# Nanobody Replacements Against Phosphoribosylglycinamide Formyltransferase

The target is phosphoribosylglycinamide formyltransferase from Negativicutes; the chain used may be a single domain of it.

Target sequence: MTGEELALEIRKLLLIEGNISETQAAKLIGMSQQNFSQKLKSGTLRYSEVNKLLNALGYEITWNKTKSPNND

Starting nanobody, numbered sequentially along the chain: QVQLVESGGGSVQAGGSLRLSCAASGNTSNVFEMGWFRQGPGKEREGVASINTGLGRTYYTDSVKGRFTISQDNAKNTIYLQMNSLKPEDTAMYFCAGGLVAHRDVSDEERYDYWGRGTQVTVSS

All structures and binding effects described here are computed, not measured; they are plausible, but they remain predictions.

## Trial 1: N52Y and R57M

What would you expect if N52Y and R57M were applied together to the binder and then tested against the target? Both positions lie in CDR2, the second of the binder's three variable loops. In the baseline, which is the starting design, Asn52 hydrogen-bonds to the backbone of target Ala56. Arg57 hydrogen-bonds to the backbone of target Glu17 and forms a salt bridge with its side chain.

Prediction: Expect much weaker binding, probably. The model gives no reliable placement for Tyr52 or Met57. A likely factor is that methionine has no charge to offer Glu17, though the pair cannot be separated. The baseline stays as it was.

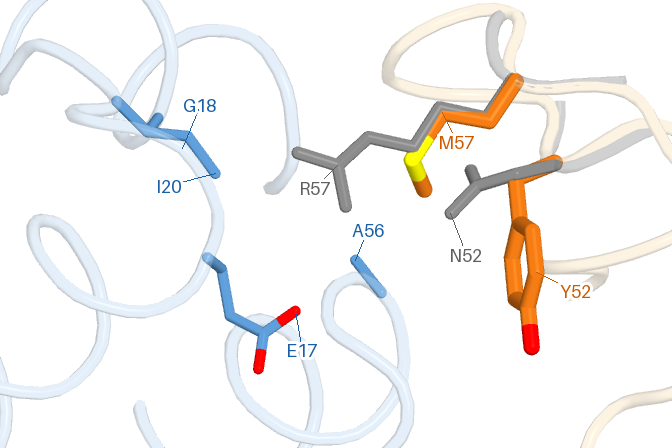
Close-up of N52Y and R57M laid onto the earlier design's pose, with target residues Glu17, Gly18, Ile20 and Ala56; old side chains are gray, new ones orange and the target's residues blue. Here and below, any dashes link polar atoms that lie close in one sampled model; some don't hold up in repeat predictions, and the text doesn't count them.

## Trial 2: H103S

Does H103S make the binder–target association less stable? His103 sits in CDR3, the third variable loop, and has no steady contact with the target.

Prediction: No, the association is expected to become more stable. Ser103 makes no steady contact either, and the salt bridges from binder Arg57 and Arg104 to target Glu17 drop out of the model. The contacts therefore don't explain the gain. H103S is carried forward into the baseline.

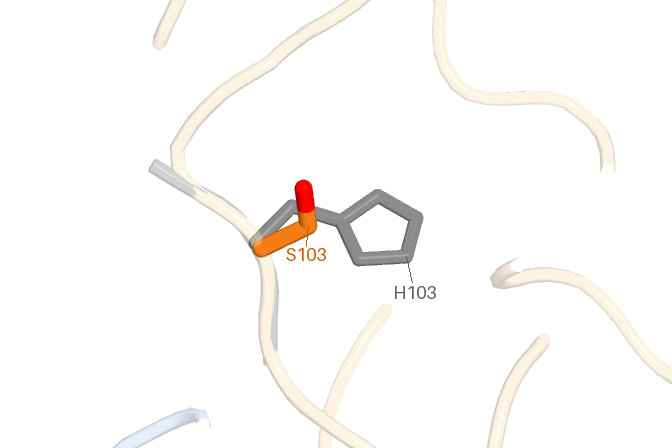
Close-up of H103S, with no target residue close enough to be drawn.

## Trial 3: N30Q and R57Y

Is the variant with N30Q and R57Y worth synthesizing if the goal is tighter binding? Asn30, in CDR1, hydrogen-bonds to target Lys52. Arg57 now holds only its hydrogen bond to the backbone of Glu17.

Prediction: No, it probably binds worse. Tyr57 keeps the bond to the Glu17 backbone, but Gln30 has no steady contact and binder Asn52 loses its bond to Ala56. Arg104 regains its salt bridge with Glu17, evidently without making up the difference. Losing a positive charge beside Glu17 may contribute. Neither replacement is kept.

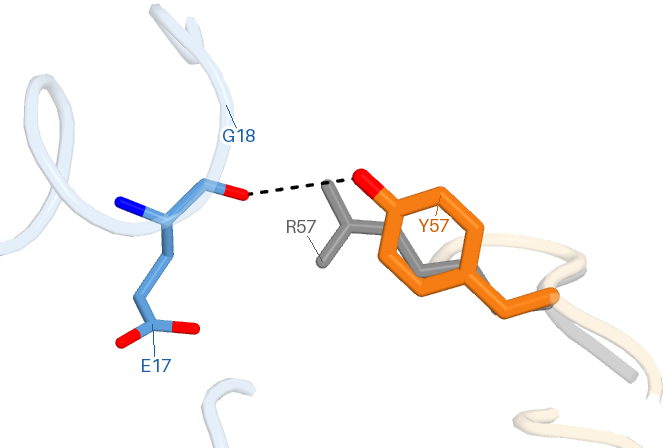
Close-up of R57Y, with target residues Glu17 and Gly18.

## Trial 4: R57F and R111F

Does binding survive R57F and R111F intact? Arg57 hydrogen-bonds to the backbone of target Glu17, and Arg111, in CDR3, forms a salt bridge with target Glu60.

Prediction: No, it weakens severely. Neither phenylalanine can be placed with confidence. Two positive charges near two acidic target residues are gone, and an uncharged ring cannot replace them, which is a probable reason for the drop. The baseline is unchanged.

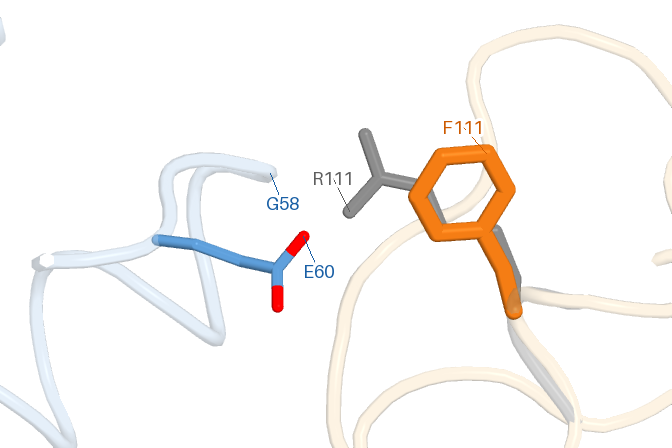
Close-up of R111F laid onto the earlier design's pose, with target residues Gly58 and Glu60.

## Trial 5: A102S and R111P

What would you expect if A102S and R111P were applied to the binder and then tested against the target? Both are CDR3 positions. The backbone of Ala102 hydrogen-bonds to the backbone of target Asn55, while Arg111 pairs with Glu60 in a salt bridge.

Prediction: Expect far weaker binding, likely. The model settles on no dependable position for either new residue. Proline cannot supply the charge that arginine offers Glu60, which may matter here; the share due to A102S is unknown. The baseline stands.

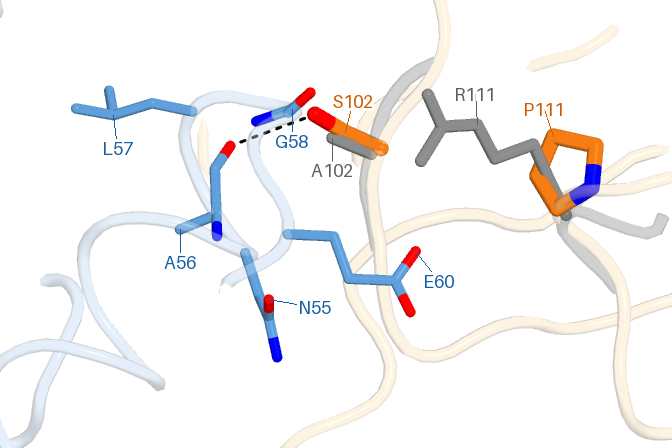
Close-up of A102S and R111P, with target residues Asn55, Ala56, Leu57, Gly58 and Glu60.

## Trial 6: N30D and F32Y

Do N30D and F32Y make the binder–target association less stable? Both are in CDR1. Asn30 hydrogen-bonds to target Lys52, and Phe32 rests against Lys52, Asn55 and Ala56.

Prediction: No, stability is expected to be about the same. Asp30 forms a salt bridge with Lys52. Tyr32 keeps all of the phenylalanine's packing and adds a hydrogen bond to the backbone of Leu28. Preserving the aromatic ring probably helps binding hold, but the added polar contacts bring no predicted gain. The baseline keeps Asn30 and Phe32.

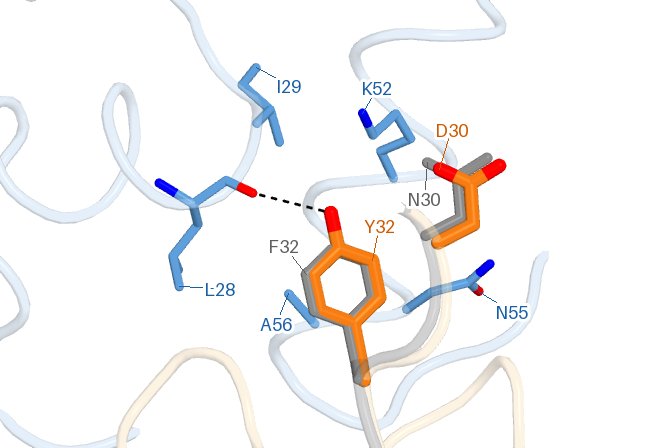
Close-up of N30D and F32Y, with target residues Leu28, Ile29, Lys52, Asn55 and Ala56.

## Trial 7: N30M and L55G

Is the variant with N30M and L55G worth synthesizing if the goal is tighter binding? Asn30 hydrogen-bonds to target Lys52. Leu55, in CDR2, packs against target Ile20 and Leu28.

Prediction: No, it probably binds much worse. Neither new residue has a trustworthy modelled position. Glycine has no side chain with which to cover the greasy Ile20 and Leu28, a likely part of the loss, although N30M came with it. Both replacements are dropped.

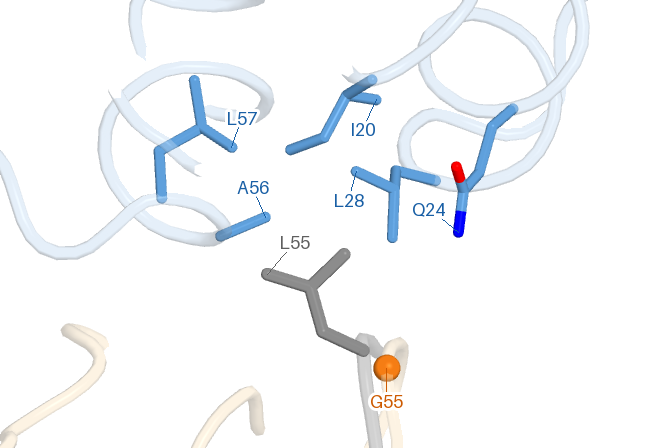
Close-up of L55G laid onto the earlier design's pose, with target residues Ile20, Gln24, Leu28, Ala56 and Leu57.

## Trial 8: N52H and L100K

Does binding survive N52H and L100K intact? Asn52 hydrogen-bonds to the backbone of target Ala56. Leu100, in CDR3, only grazes Asn55.

Prediction: Yes, and it improves. His52 keeps the bond to the Ala56 backbone, and Lys100 makes the same marginal contact as leucine did. Binder Leu55 loses its packing on Ile20, so the listed contacts don't account for the improvement, and the two replacements can't be told apart. Both join the baseline.

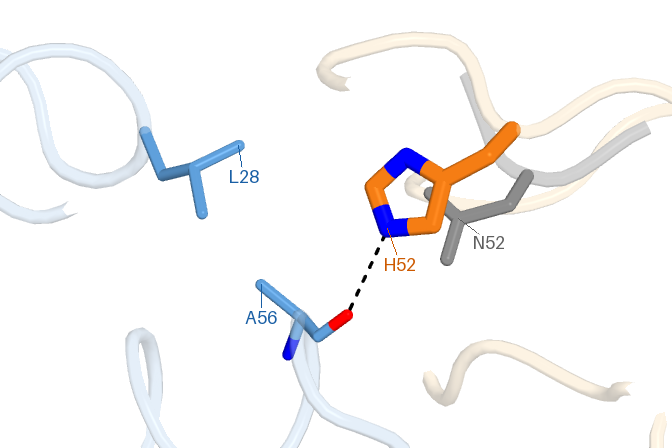
Close-up of N52H, with target residues Leu28 and Ala56.

## Trial 9: A102H and R111H

What would you expect if A102H and R111H were applied to the binder and then tested against the target? Ala102 still makes its backbone-to-backbone hydrogen bond with target Asn55. Arg111 is now only marginally in contact, near Gly58.

Prediction: Expect weaker binding, probably. His102 keeps the backbone bond and also packs on Leu57, while His111 lies at the edge of contact with Glu60. The extra packing brings no predicted benefit, and the contacts leave the loss unexplained. The baseline keeps Ala102 and Arg111.

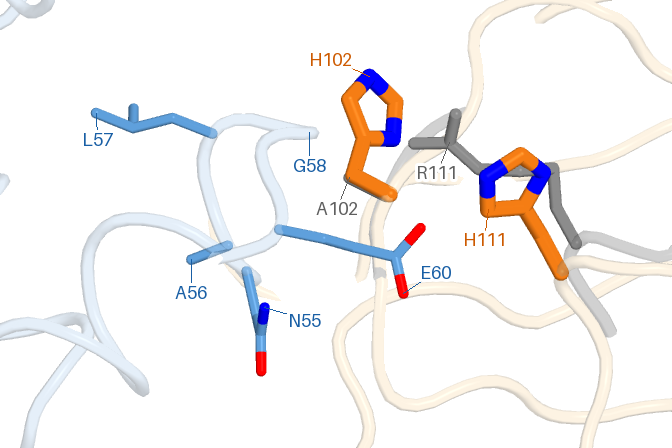
Close-up of A102H and R111H, with target residues Asn55, Ala56, Leu57, Gly58 and Glu60.

## Trial 10: E33Q and D113Q

Do E33Q and D113Q make the binder–target association less stable? Glu33 is in CDR1 and Asp113 in CDR3. Neither has a steady contact with the target.

Prediction: No, the association is expected to become more stable. The two glutamines are also without steady contacts. Each replacement removes a negative charge, but nothing at the interface shows how that would help. Both are carried forward.

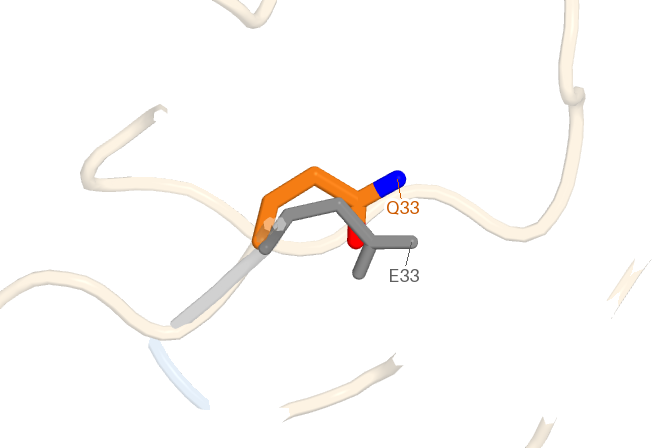
Close-up of E33Q, with no target residue close enough to be drawn.

## Trial 11: S29D and E109Q

Is the variant with S29D and E109Q worth synthesizing if the goal is tighter binding? Ser29, in CDR1, lies at the margin of contact with target Lys52. Glu109, in CDR3, has no steady contact.

Prediction: Probably not; binding looks unchanged. Asp29 gains a salt bridge with Lys52, as opposite charges allow, yet no overall benefit is predicted. Gln109 remains without steady contact. The baseline is left alone.

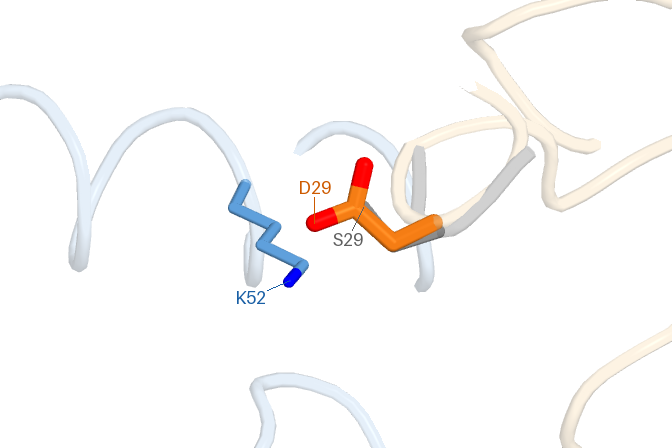
Close-up of S29D, with target residue Lys52.

## Trial 12: G54L and R111P

Does binding survive G54L and R111P intact? Gly54, in CDR2, comes only marginally near target Leu28, and Arg111 has a similarly slight contact with Gly58.

Prediction: No, it weakens drastically. Neither replacement can be placed reliably. Leucine is much bulkier than glycine and may not fit at this spot, but R111P could be equally responsible. Neither is retained.

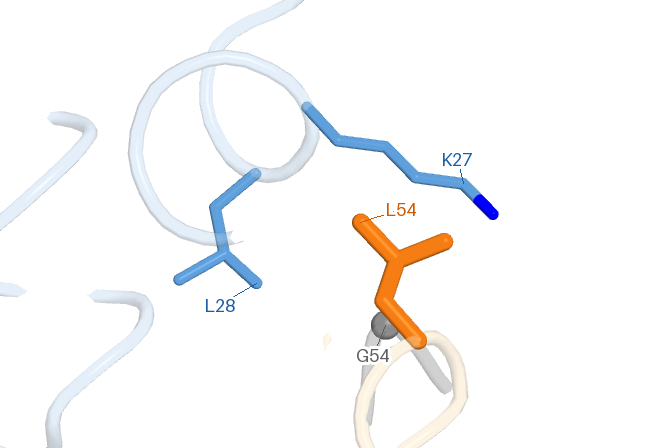
Close-up of G54L, with target residues Lys27 and Leu28.

## Trial 13: F32H and H52N

What would you expect if F32H and H52N were applied to the binder and then tested against the target? Phe32 packs on target Leu28, Lys52, Asn55 and Ala56. His52 hydrogen-bonds to the backbone of Ala56; H52N would restore the starting residue.

Prediction: Expect much weaker binding, likely. His32 loses the packing on Leu28, and binder Arg104 loses its hydrogen bond to the Glu17 backbone. Asn52 still bonds to Ala56, and Leu55 regains Ile20. Histidine's greater polarity may suit the Leu28 side poorly, though the pair leaves this uncertain. The baseline keeps Phe32 and His52.

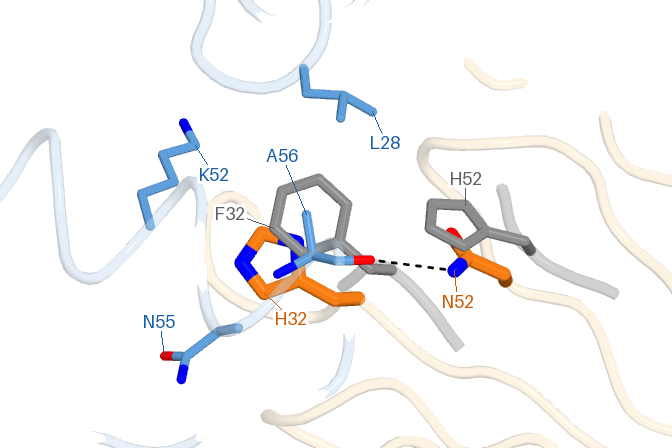
Close-up of F32H and H52N, with target residues Leu28, Lys52, Asn55 and Ala56.

## Trial 14: G54D and R104M

Do G54D and R104M make the binder–target association less stable? Gly54 has only a marginal contact with target Leu28. Arg104, in CDR3, hydrogen-bonds to the backbone of target Glu17 and forms a salt bridge with its side chain.

Prediction: Yes, the association is expected to become far less stable. No reliable position emerges for Asp54 or Met104. Methionine cannot form a salt bridge with Glu17, a plausible contributor alongside whatever G54D does. The baseline remains in place.

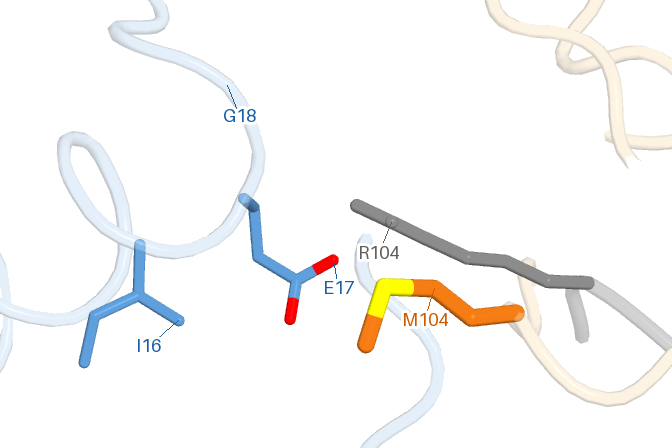
Close-up of R104M, with target residues Ile16, Glu17 and Gly18.

## Trial 15: F32D and R104K

Is the variant with F32D and R104K worth synthesizing if the goal is tighter binding? Phe32 packs on target Leu28, Lys52, Asn55 and Ala56, while Arg104 holds Glu17 through both a backbone hydrogen bond and a salt bridge.

Prediction: No, it probably binds much worse. Asp32 packs only on Ala56, with a hydrogen bond to that residue's backbone. Lys104 keeps the salt bridge but loses the bond to the Glu17 backbone. A small, charged side chain covers far less surface than an aromatic ring, which probably contributes. Neither replacement is adopted.

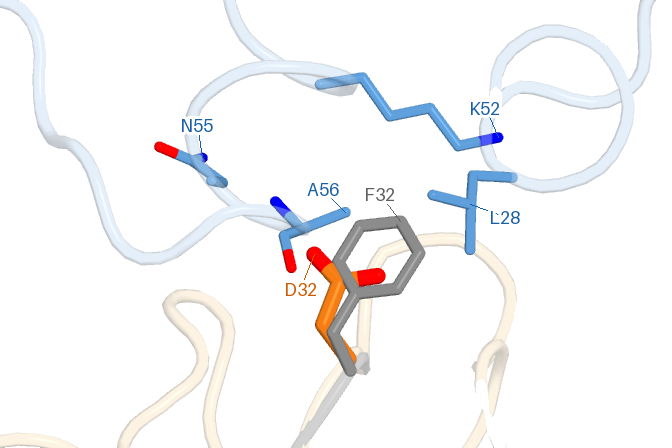
Close-up of F32D, with target residues Leu28, Lys52, Asn55 and Ala56.

## Trial 16: G99A and S107N

Does binding survive G99A and S107N intact? Both positions are in CDR3, and neither Gly99 nor Ser107 steadily touches the target.

Prediction: Yes, and it improves. Ala99 and Asn107 make no steady contact either, so the interface offers no explanation, and the pair does not show which one matters. Both enter the baseline.

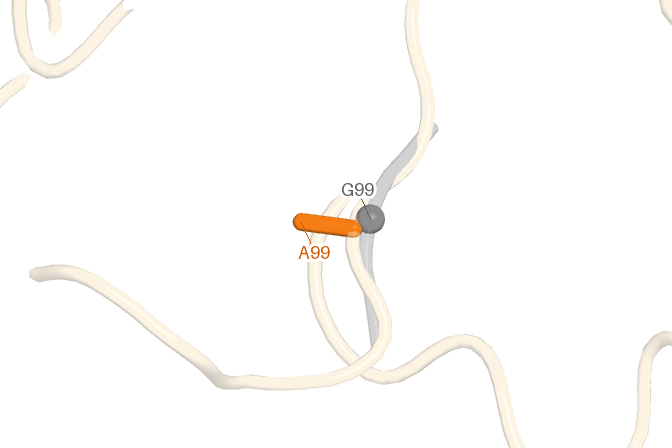
Close-up of G99A, with no target residue close enough to be drawn.

## Trial 17: G54D and A102H

What would you expect if G54D and A102H were applied to the binder and then tested against the target? Gly54 makes a marginal contact with target Leu28, and Ala102 shares its backbone-to-backbone hydrogen bond with Asn55.

Prediction: Expect far weaker binding, probably. Yet the modelled contacts grow: Asp54 packs on Leu28, and His102 keeps its backbone bond and packs on Leu57. Elsewhere on the binder, Leu55 reaches Gln24, Val101 reaches Glu60 and Arg111 forms a salt bridge with Glu60. The contacts don't explain the loss. The baseline stays put.

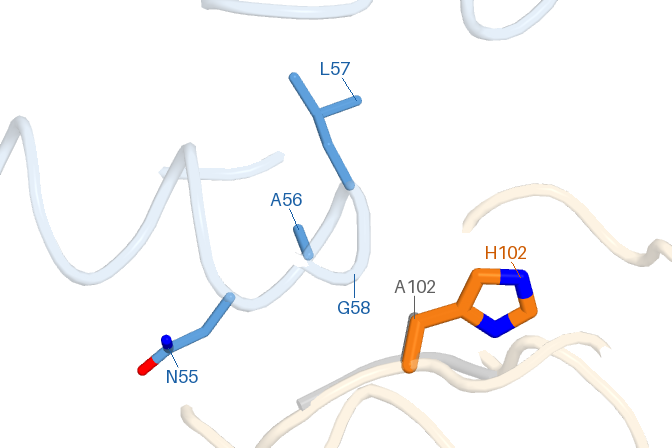
Close-up of A102H, with target residues Asn55, Ala56, Leu57 and Gly58.

## Trial 18: E109Q and Q113N

Do E109Q and Q113N make the binder–target association less stable? Both are CDR3 positions without steady target contact.

Prediction: No, stability is expected to be about the same. The new residues also lack steady contacts. Binder Val101 gains packing on target Glu60, with no predicted benefit. The baseline is not altered.

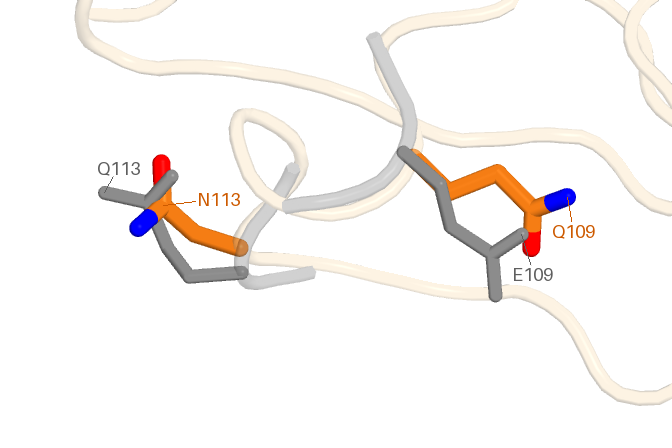
Close-up of E109Q and Q113N, with no target residue close enough to be drawn.

## The final design

The overall best is the baseline from Trial 16, carrying H103S, N52H, L100K, E33Q, D113Q, G99A and S107N. Its predicted binding is far stronger than that of the starting design.

Final sequence: QVQLVESGGGSVQAGGSLRLSCAASGNTSNVFQMGWFRQGPGKEREGVASIHTGLGRTYYTDSVKGRFTISQDNAKNTIYLQMNSLKPEDTAMYFCAGAKVASRDVNDEERYQYWGRGTQVTVSS

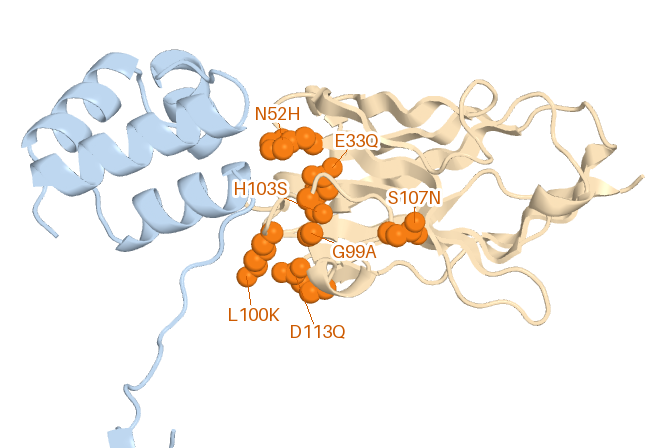
The whole final complex, with the target pale blue, the binder pale orange and the side chains that differ from the start shown as orange spheres.

## What this target wants from a binder

The predictions favor positive charge near target Glu17. Arg57 and Arg104 serve there, and every variant that replaced either was predicted to be weaker. Even lysine at 104, which kept the salt bridge, came with a large loss, though F32D was present too. Arginine at 111 also looks worth keeping near Glu60: phenylalanine, proline and histidine all accompanied losses, always with a partner.

At position 32, an aromatic, largely nonpolar side chain suits the surface around Lys52, Asn55 and Ala56. Tyrosine was tolerated alongside N30D, while histidine and aspartate appeared in much weaker pairs. Leu55 offers greasy cover for Leu28, and removing it looks risky. At position 52, a side chain that bonds to the Ala56 backbone seems useful; histidine did so in an improved pair.

Small residues look safest at 54 and 102. Leucine or aspartate at 54, and serine or histidine at 102, came only with losses, although none was tested alone. Val101 packs on Asn55, Gly58 and Tyr59 in the final model but was never replaced, so its importance is untested.

Extra contacts are not a dependable guide. New salt bridges to Lys52 brought no predicted gain, while several improvements came from positions without steady target contact. Such positions deserve trials of their own, preferably one replacement at a time.